Scientist: Our starting design is a nanobody against an ABM domain-containing protein from Actinomycetes, with both chains numbered sequentially.

Target: MTSAGSNEGGTVLELVVFRAKEGVTRERLLGTVDAVSEWARAQPGFVSRDLTYDAAGDRWVEMIWWTSTADAEASVKAAETSDLCAPMFALIDPESMLFLHGVPQIERVVA

Nanobody: QVQLQESGGGLVQAGGSLRLSCAASGRTSSINSMGWFRKAPGKEREFVAAINLLVDTTYYADSVKGRFAFSRDNAKNTVYLQMNSLKPEDTAVYYCVASNFPYRPLLSEEDVDYWGQGTQVTVSS

In silico complex, binder last:
Amino acid sequence: MTSAGSNEGGTVLELVVFRAKEGVTRERLLGTVDAVSEWARAQPGFVSRDLTYDAAGDRWVEMIWWTSTADAEASVKAAETSDLCAPMFALIDPESMLFLHGVPQIERVVA
Amino acid sequence: QVQLQESGGGLVQAGGSLRLSCAASGRTSSINSMGWFRKAPGKEREFVAAINLLVDTTYYADSVKGRFAFSRDNAKNTVYLQMNSLKPEDTAVYYCVASNFPYRPLLSEEDVDYWGQGTQVTVSS
């Protein structure tokens, strides 16, 4: 039984908000993005990834959908040793980070 | 803005046990990793134990593995370090540490975002 009627398959949102370290340009951070996507596509339960930038707050918003909380949590552990993720992680101001996993409370509303 | 407050230190004979506590306050929802470092006289601060709070993975220095155990009380934003089979070499000031960053365990000082003030542990022979 599908609860949401969604065609995406994702059941858990990983939301990450962060600032880059002082002196890191938008272009430099974007140079690390493809490697992280390559890593993410290989992880069990990966559904999708969006990365956006909030110019007013000079901060990045990462949204990754996973098929389960277990898969999302396993990805955090796997990222710990990933050579593909390490260049991006090195550019993040770790104190600035907000990290959470959200579980959908409504069916996805589409146009 | 996170504050860390340690307690539970003291004087104990070799072979004895102590339990350290660390209570976090302030913006605690941002904390994703916690741990302990220690500073012995004449030595640099060194890693003791850490936990990734998202996935409950624990890490221990080789010198304490099997003797020290990490635990937590999620309702109180508090972590504990149970220290058994204590040795004189364990004498140090123990610091609670925390980080917002969940992708790297707190194994070195450069990974630490927040430091407690420390609690003295003294192990007599």

How does it sit?

Colleague: The binder's CDR3 lies across a hydrophobic patch that includes the target's Phe89, Met97 and Phe99, while CDR2 reaches the helix bearing Glu73, Val76 and Glu80. All structures and binding outcomes here are computed, not measured.

Scientist: Taking that as the baseline, is predicted binding better after Y59R with P105G?

Colleague: No, it's far worse. Tyr59 in CDR2 hydrogen-bonds to the target's Glu80, and Pro105 in CDR3 rests against it. The mutant has no reliable placement. Arginine could pair with glutamate, but glycine may loosen the loop; their effects can't be separated.

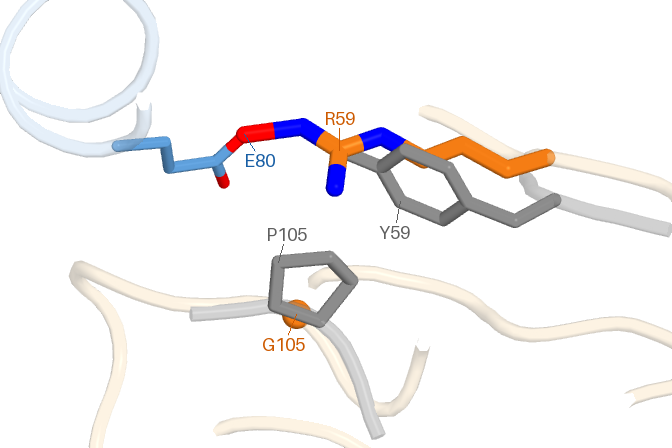
Y59R and P105G near Glu80, with old side chains gray, new ones orange and target residues blue. Dashes in these pictures mark polar contacts in a single prediction; the discussion ignores those that don't recur across predictions.

Scientist: Is the N100Q, L106F mutant predicted to bind less well than the baseline?

Colleague: Yes, far less well. In CDR3, Asn100 hydrogen-bonds to the target's Glu95 backbone, while Leu106 has no lasting contact. Glutamine may overshoot that bond, or phenylalanine may disturb the loop, but the modelled complex is too uncertain to tell.

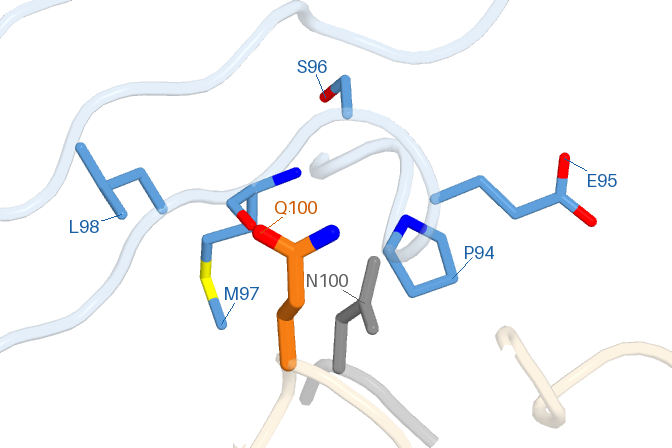
N100Q beside the target's Pro94 to Leu98.

Scientist: Does P102L with Y103N retain, exceed or fall short of the baseline's predicted binding?

Colleague: It falls far short. The binder's Pro102 touches Met97 and Phe99, and Tyr103 fills the hydrophobic patch while hydrogen-bonding to Glu14. No credible arrangement emerges. Asparagine probably can't fill the ring's space, and losing proline may also relax CDR3.

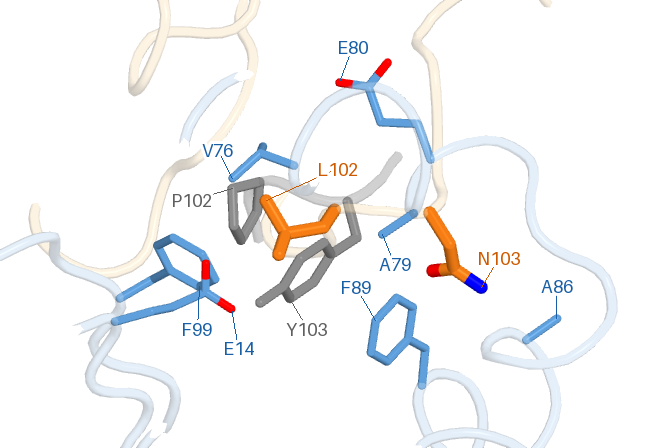
P102L and Y103N with the target's Glu14, Val76, Phe89 and Phe99.

Scientist: Up, down or flat for L54W with D113N?

Colleague: Sharply down in the prediction, with no dependable docking. Leu54 in CDR2 nestles against the target's Val76 and Phe99, where tryptophan may be too bulky. Asn113 removes a CDR3 negative charge near the target's Glu95, but any benefit is hidden.

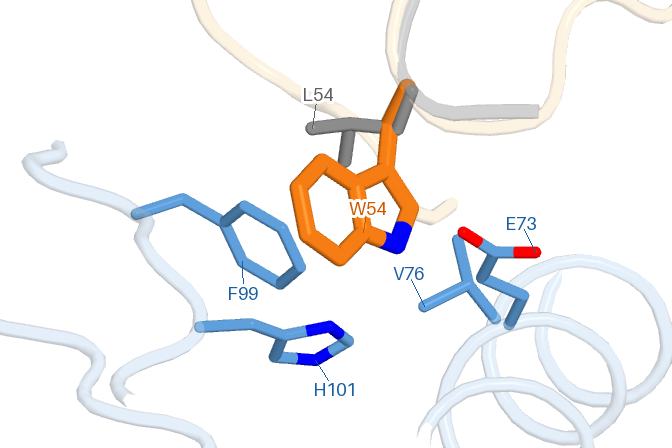
L54W among the target's Glu73, Val76, Phe99 and His101.

Scientist: Is expected binding better after L54Y with N100L?

Colleague: No, it's worse, and the binder's position is uncertain. Tyrosine puts another large ring by the target's Val76 and Phe99, while leucine's side chain can't hydrogen-bond to the Glu95 backbone. Either could be responsible.

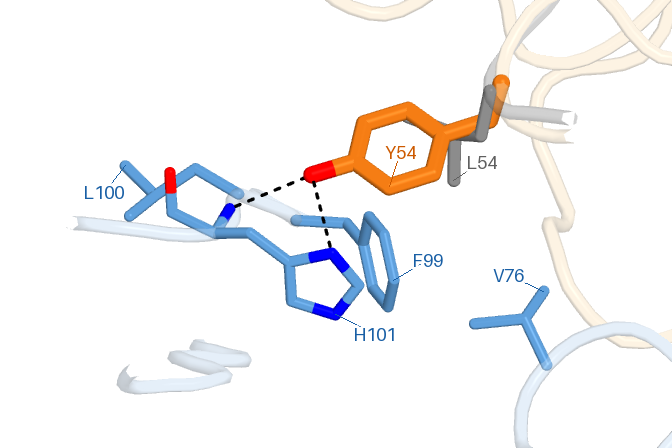
L54Y near the target's Val76, Phe99 and His101.

Scientist: Does T57S bind less well in the model?

Colleague: No, about as well. Threonine and serine at this CDR2 position both just graze the target's Lys77, so the methyl group seems dispensable. The binder's Tyr114 picks up contact with Glu95, but the starting design remains the baseline.

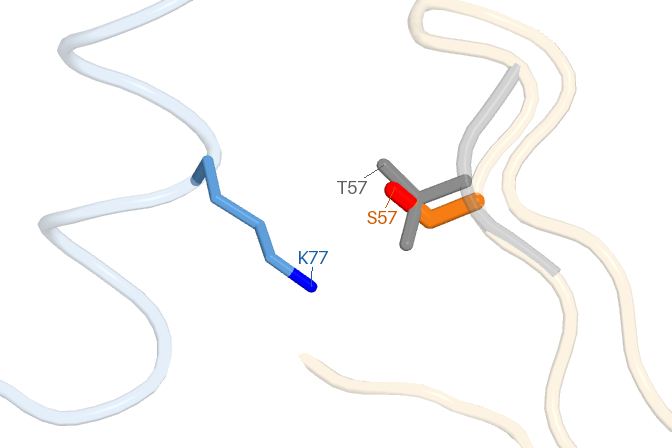
T57S beside the target's Lys77.

Scientist: Does V55T with D113A retain, exceed or fall short of the baseline's predicted binding?

Colleague: It exceeds it and becomes the baseline. Ala113 still touches the target's Glu95, without aspartate's like charge. In CDR2, Thr55 only brushes Glu73, where valine sat snugly. The binder's Asn52 gains a hydrogen bond to Glu80, and Leu54 and Tyr59 add packing, though Pro102 leaves Met97. Relieved repulsion is plausible, but neither mutation is isolated.

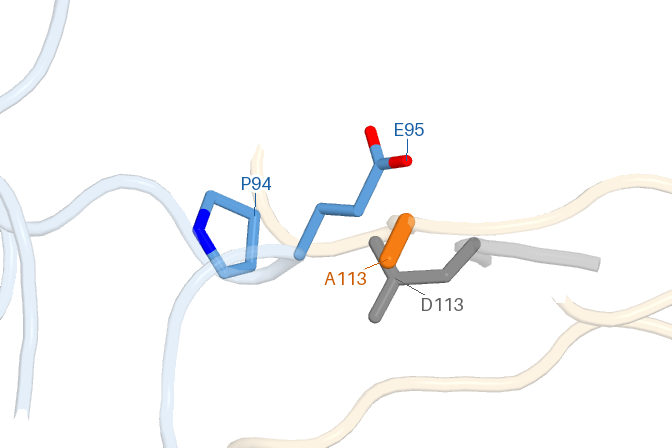
D113A near the target's Pro94 and Glu95.

Scientist: Up, down or flat for N100T with Y103K?

Colleague: Down, as modelled. Thr100 hydrogen-bonds to the target's Pro94 backbone but lacks Asn100's bonds to Glu95 and Met97. Lys103 forms a salt bridge with Glu14, yet loses tyrosine's contact with Val16 and Met97. The charge pair apparently can't offset the combined losses.

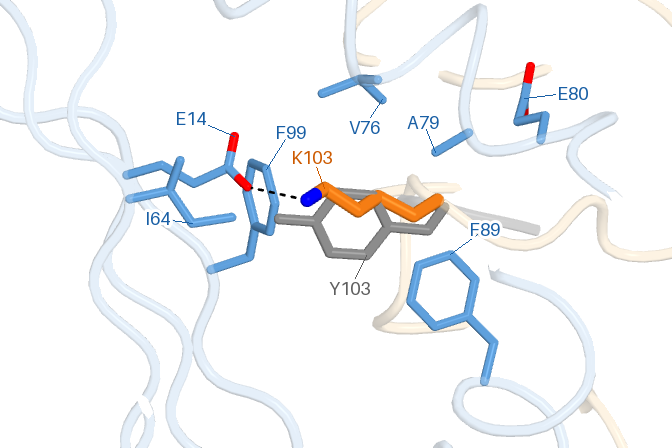
Y103K among the target's Glu14, Val76, Phe89 and Phe99.

Scientist: Is predicted binding better after S99H with N100I?

Colleague: No, far worse, with no convincing fit. The binder's Ser99 only skims Pro94, so histidine might crowd that spot. Isoleucine also removes the amide with which Asn100 can bond to the target's backbone.

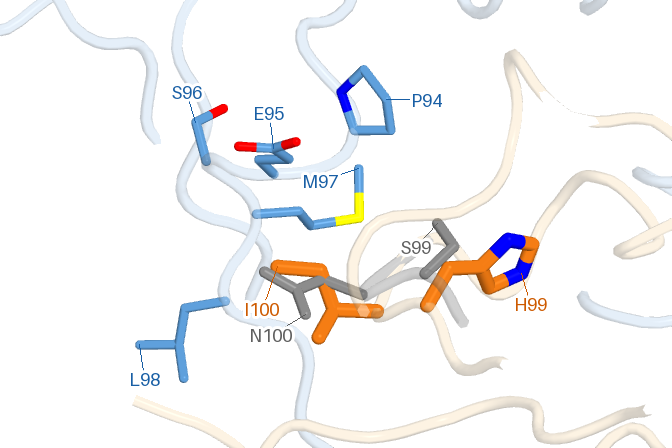
S99H and N100I beside the target's Pro94 to Leu98.

Scientist: Is T55K expected to bind less well?

Colleague: Yes, much less well. The binder's Thr55 lightly touches Glu73, so lysine might seem a natural partner, but the mutant finds no trustworthy position. Its length, or the target's nearby Lys77, may be the obstacle.

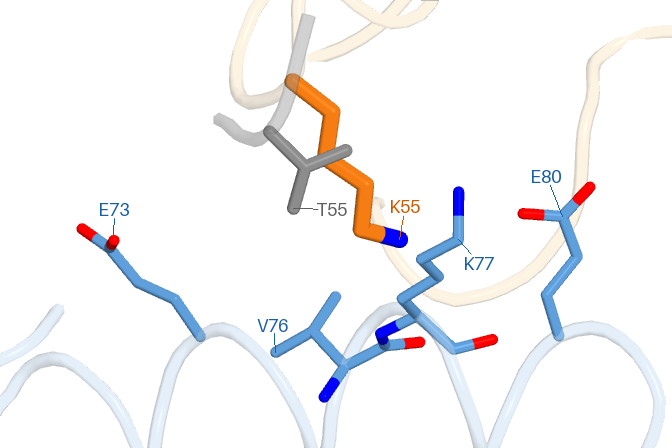
T55K near the target's Glu73, Val76, Lys77 and Glu80.

Scientist: Does L54I retain, exceed or fall short of the baseline in the prediction?

Colleague: It exceeds it, giving a new baseline. Leucine touches the target's Glu73, Val76 and Phe99; isoleucine keeps only Phe99, which CDR1's Asn32 now meets too. The binder's Tyr59, Arg104 and Tyr114 lose some packing, so the contacts don't readily explain the gain.

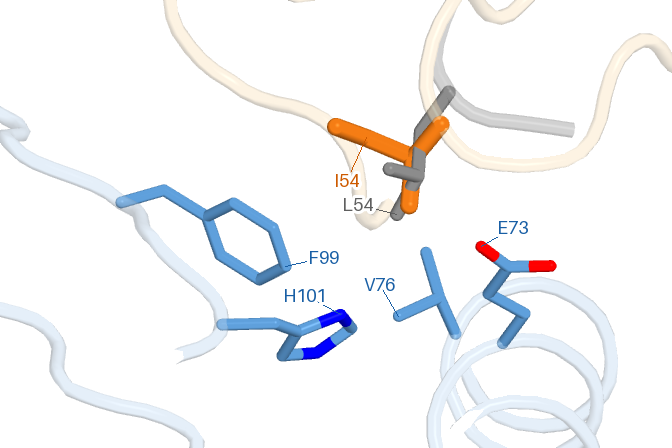
L54I among the target's Glu73, Val76, Phe99 and His101.

Scientist: Up, down or flat for I54D?

Colleague: Steeply down, with no reliable complex predicted. Aspartate replaces a hydrophobic contact on the target's Phe99 with a charge, which is probably costly to bury, especially near Glu73.

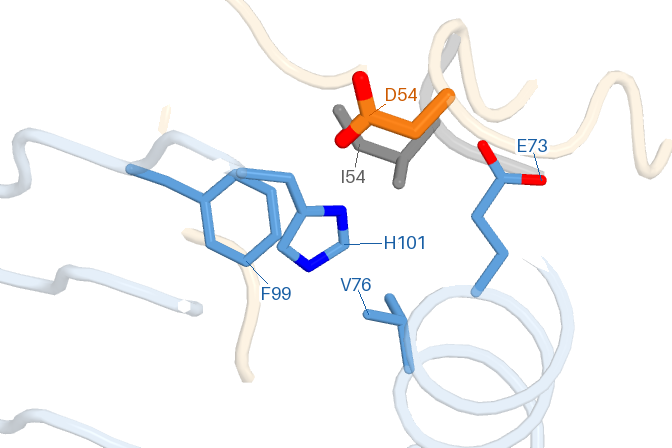
I54D laid onto the earlier design's pose, near the target's Glu73, Val76 and Phe99.

Scientist: Is modelled binding better after I54V?

Colleague: Not better; about unchanged. Valine keeps the contact with the target's Phe99 and also meets Val76. Both side chains are hydrophobic and branch near the backbone, which seems to suit this spot. The baseline keeps Ile54.

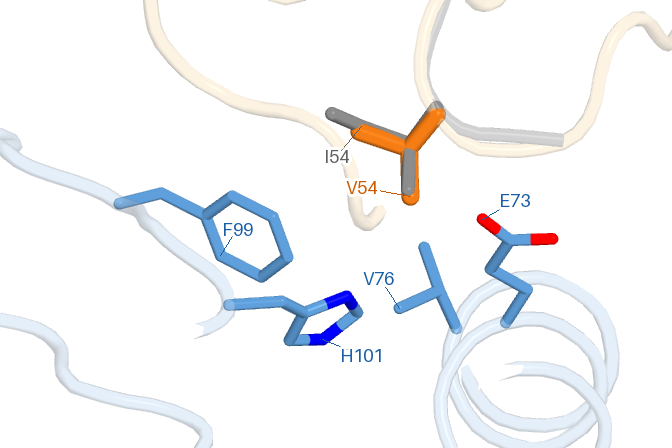
I54V near the target's Val76 and Phe99.

Scientist: Is F101R predicted to bind less well?

Colleague: Yes, far less well. Phe101 in CDR3 sits among the target's Phe89, Ile92, Pro94 and Met97. With arginine the binder has no clear resting place, presumably because this greasy pocket offers its charge no partner.

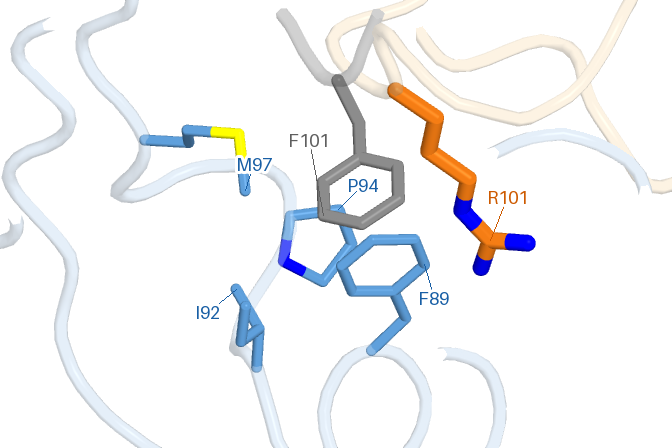
F101R among the target's Phe89, Ile92, Pro94 and Met97.

Scientist: Does N100I with F101R retain, exceed or fall short of the baseline's expected binding?

Colleague: It falls far short, again without a credible docking. Both the amide facing the target's Glu95 backbone and the ring in the pocket are gone. F101R alone is already damaging, so this says little about isoleucine.

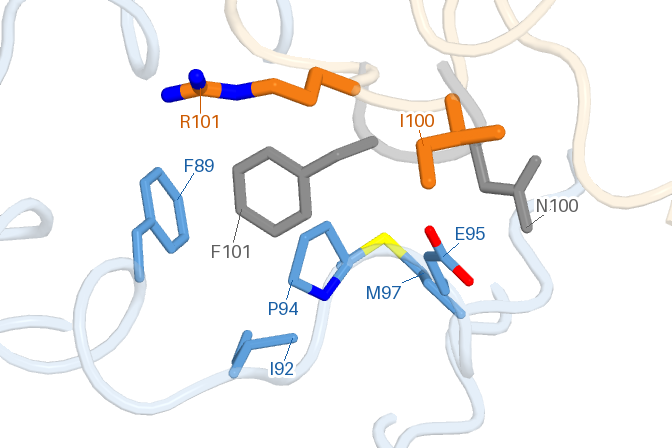
N100I and F101R near the target's Phe89, Pro94, Glu95 and Met97.

Scientist: Up, down or flat for D111Y with Y114E?

Colleague: Up in the prediction, and both are kept. Neither CDR3 position holds a steady contact in the baseline. Tyr111 now lies against the target's Pro94, a good partner for an aromatic ring, while Glu114 stays unengaged. The binder's Arg104 gains hydrogen bonds to the Ala79 and Glu80 backbone and contact with Phe89, though Tyr103 loses packing against Glu14. The new ring may help, but the mutations share the result.

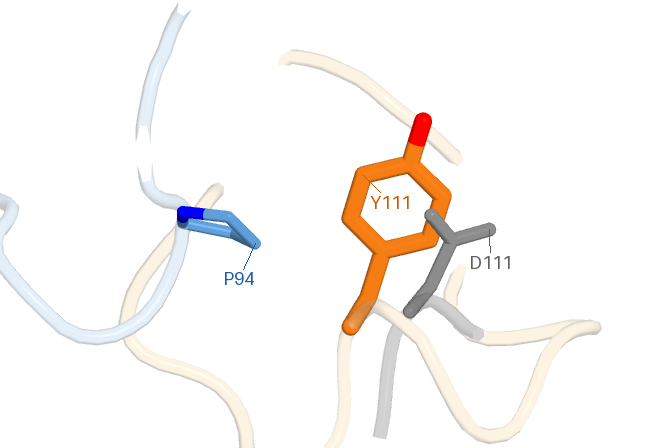
D111Y beside the target's Pro94.

Scientist: Which design comes out best overall?

Colleague: That last mutant, carrying L54I, V55T, D111Y, D113A and Y114E. It is predicted to bind far better than the start, with a confidently modelled interface.

Final sequence: QVQLQESGGGLVQAGGSLRLSCAASGRTSSINSMGWFRKAPGKEREFVAAINLITDTTYYADSVKGRFAFSRDNAKNTVYLQMNSLKPEDTAVYYCVASNFPYRPLLSEEYVAEWGQGTQVTVSS

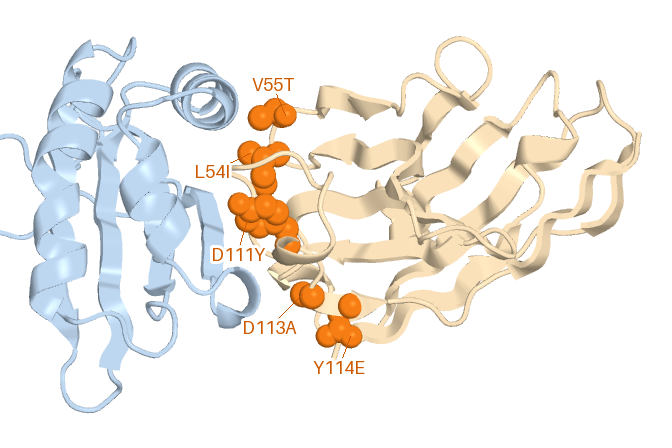
The final complex, with the target pale blue, the binder pale orange and side chains that differ from the start as orange spheres.

Scientist: So what does this target want from a binder?

Colleague: The predictions favor aromatic CDR3 residues on its hydrophobic patch: Phe101 in the pocket by Phe89 and Met97, and Tyr103 reaching through to hydrogen-bond with Glu14. Binder position 54 suits isoleucine or valine against the target's Phe99, and position 55 a small side chain such as threonine.

Around that core, the best model has the binder's Asn100 and Arg104 bonding to target backbone, Tyr59 bonding to Glu80, Glu110 pairing with Lys21, and Tyr111 covering Pro94. A neutral residue at 113, facing Glu95, also looks helpful.

The clearest things to avoid are aspartate at 54, lysine at 55 and arginine at 101. Large rings at 54 and replacements for Asn100, Tyr103 or the CDR3 prolines also fare poorly, though that evidence comes only from paired mutations.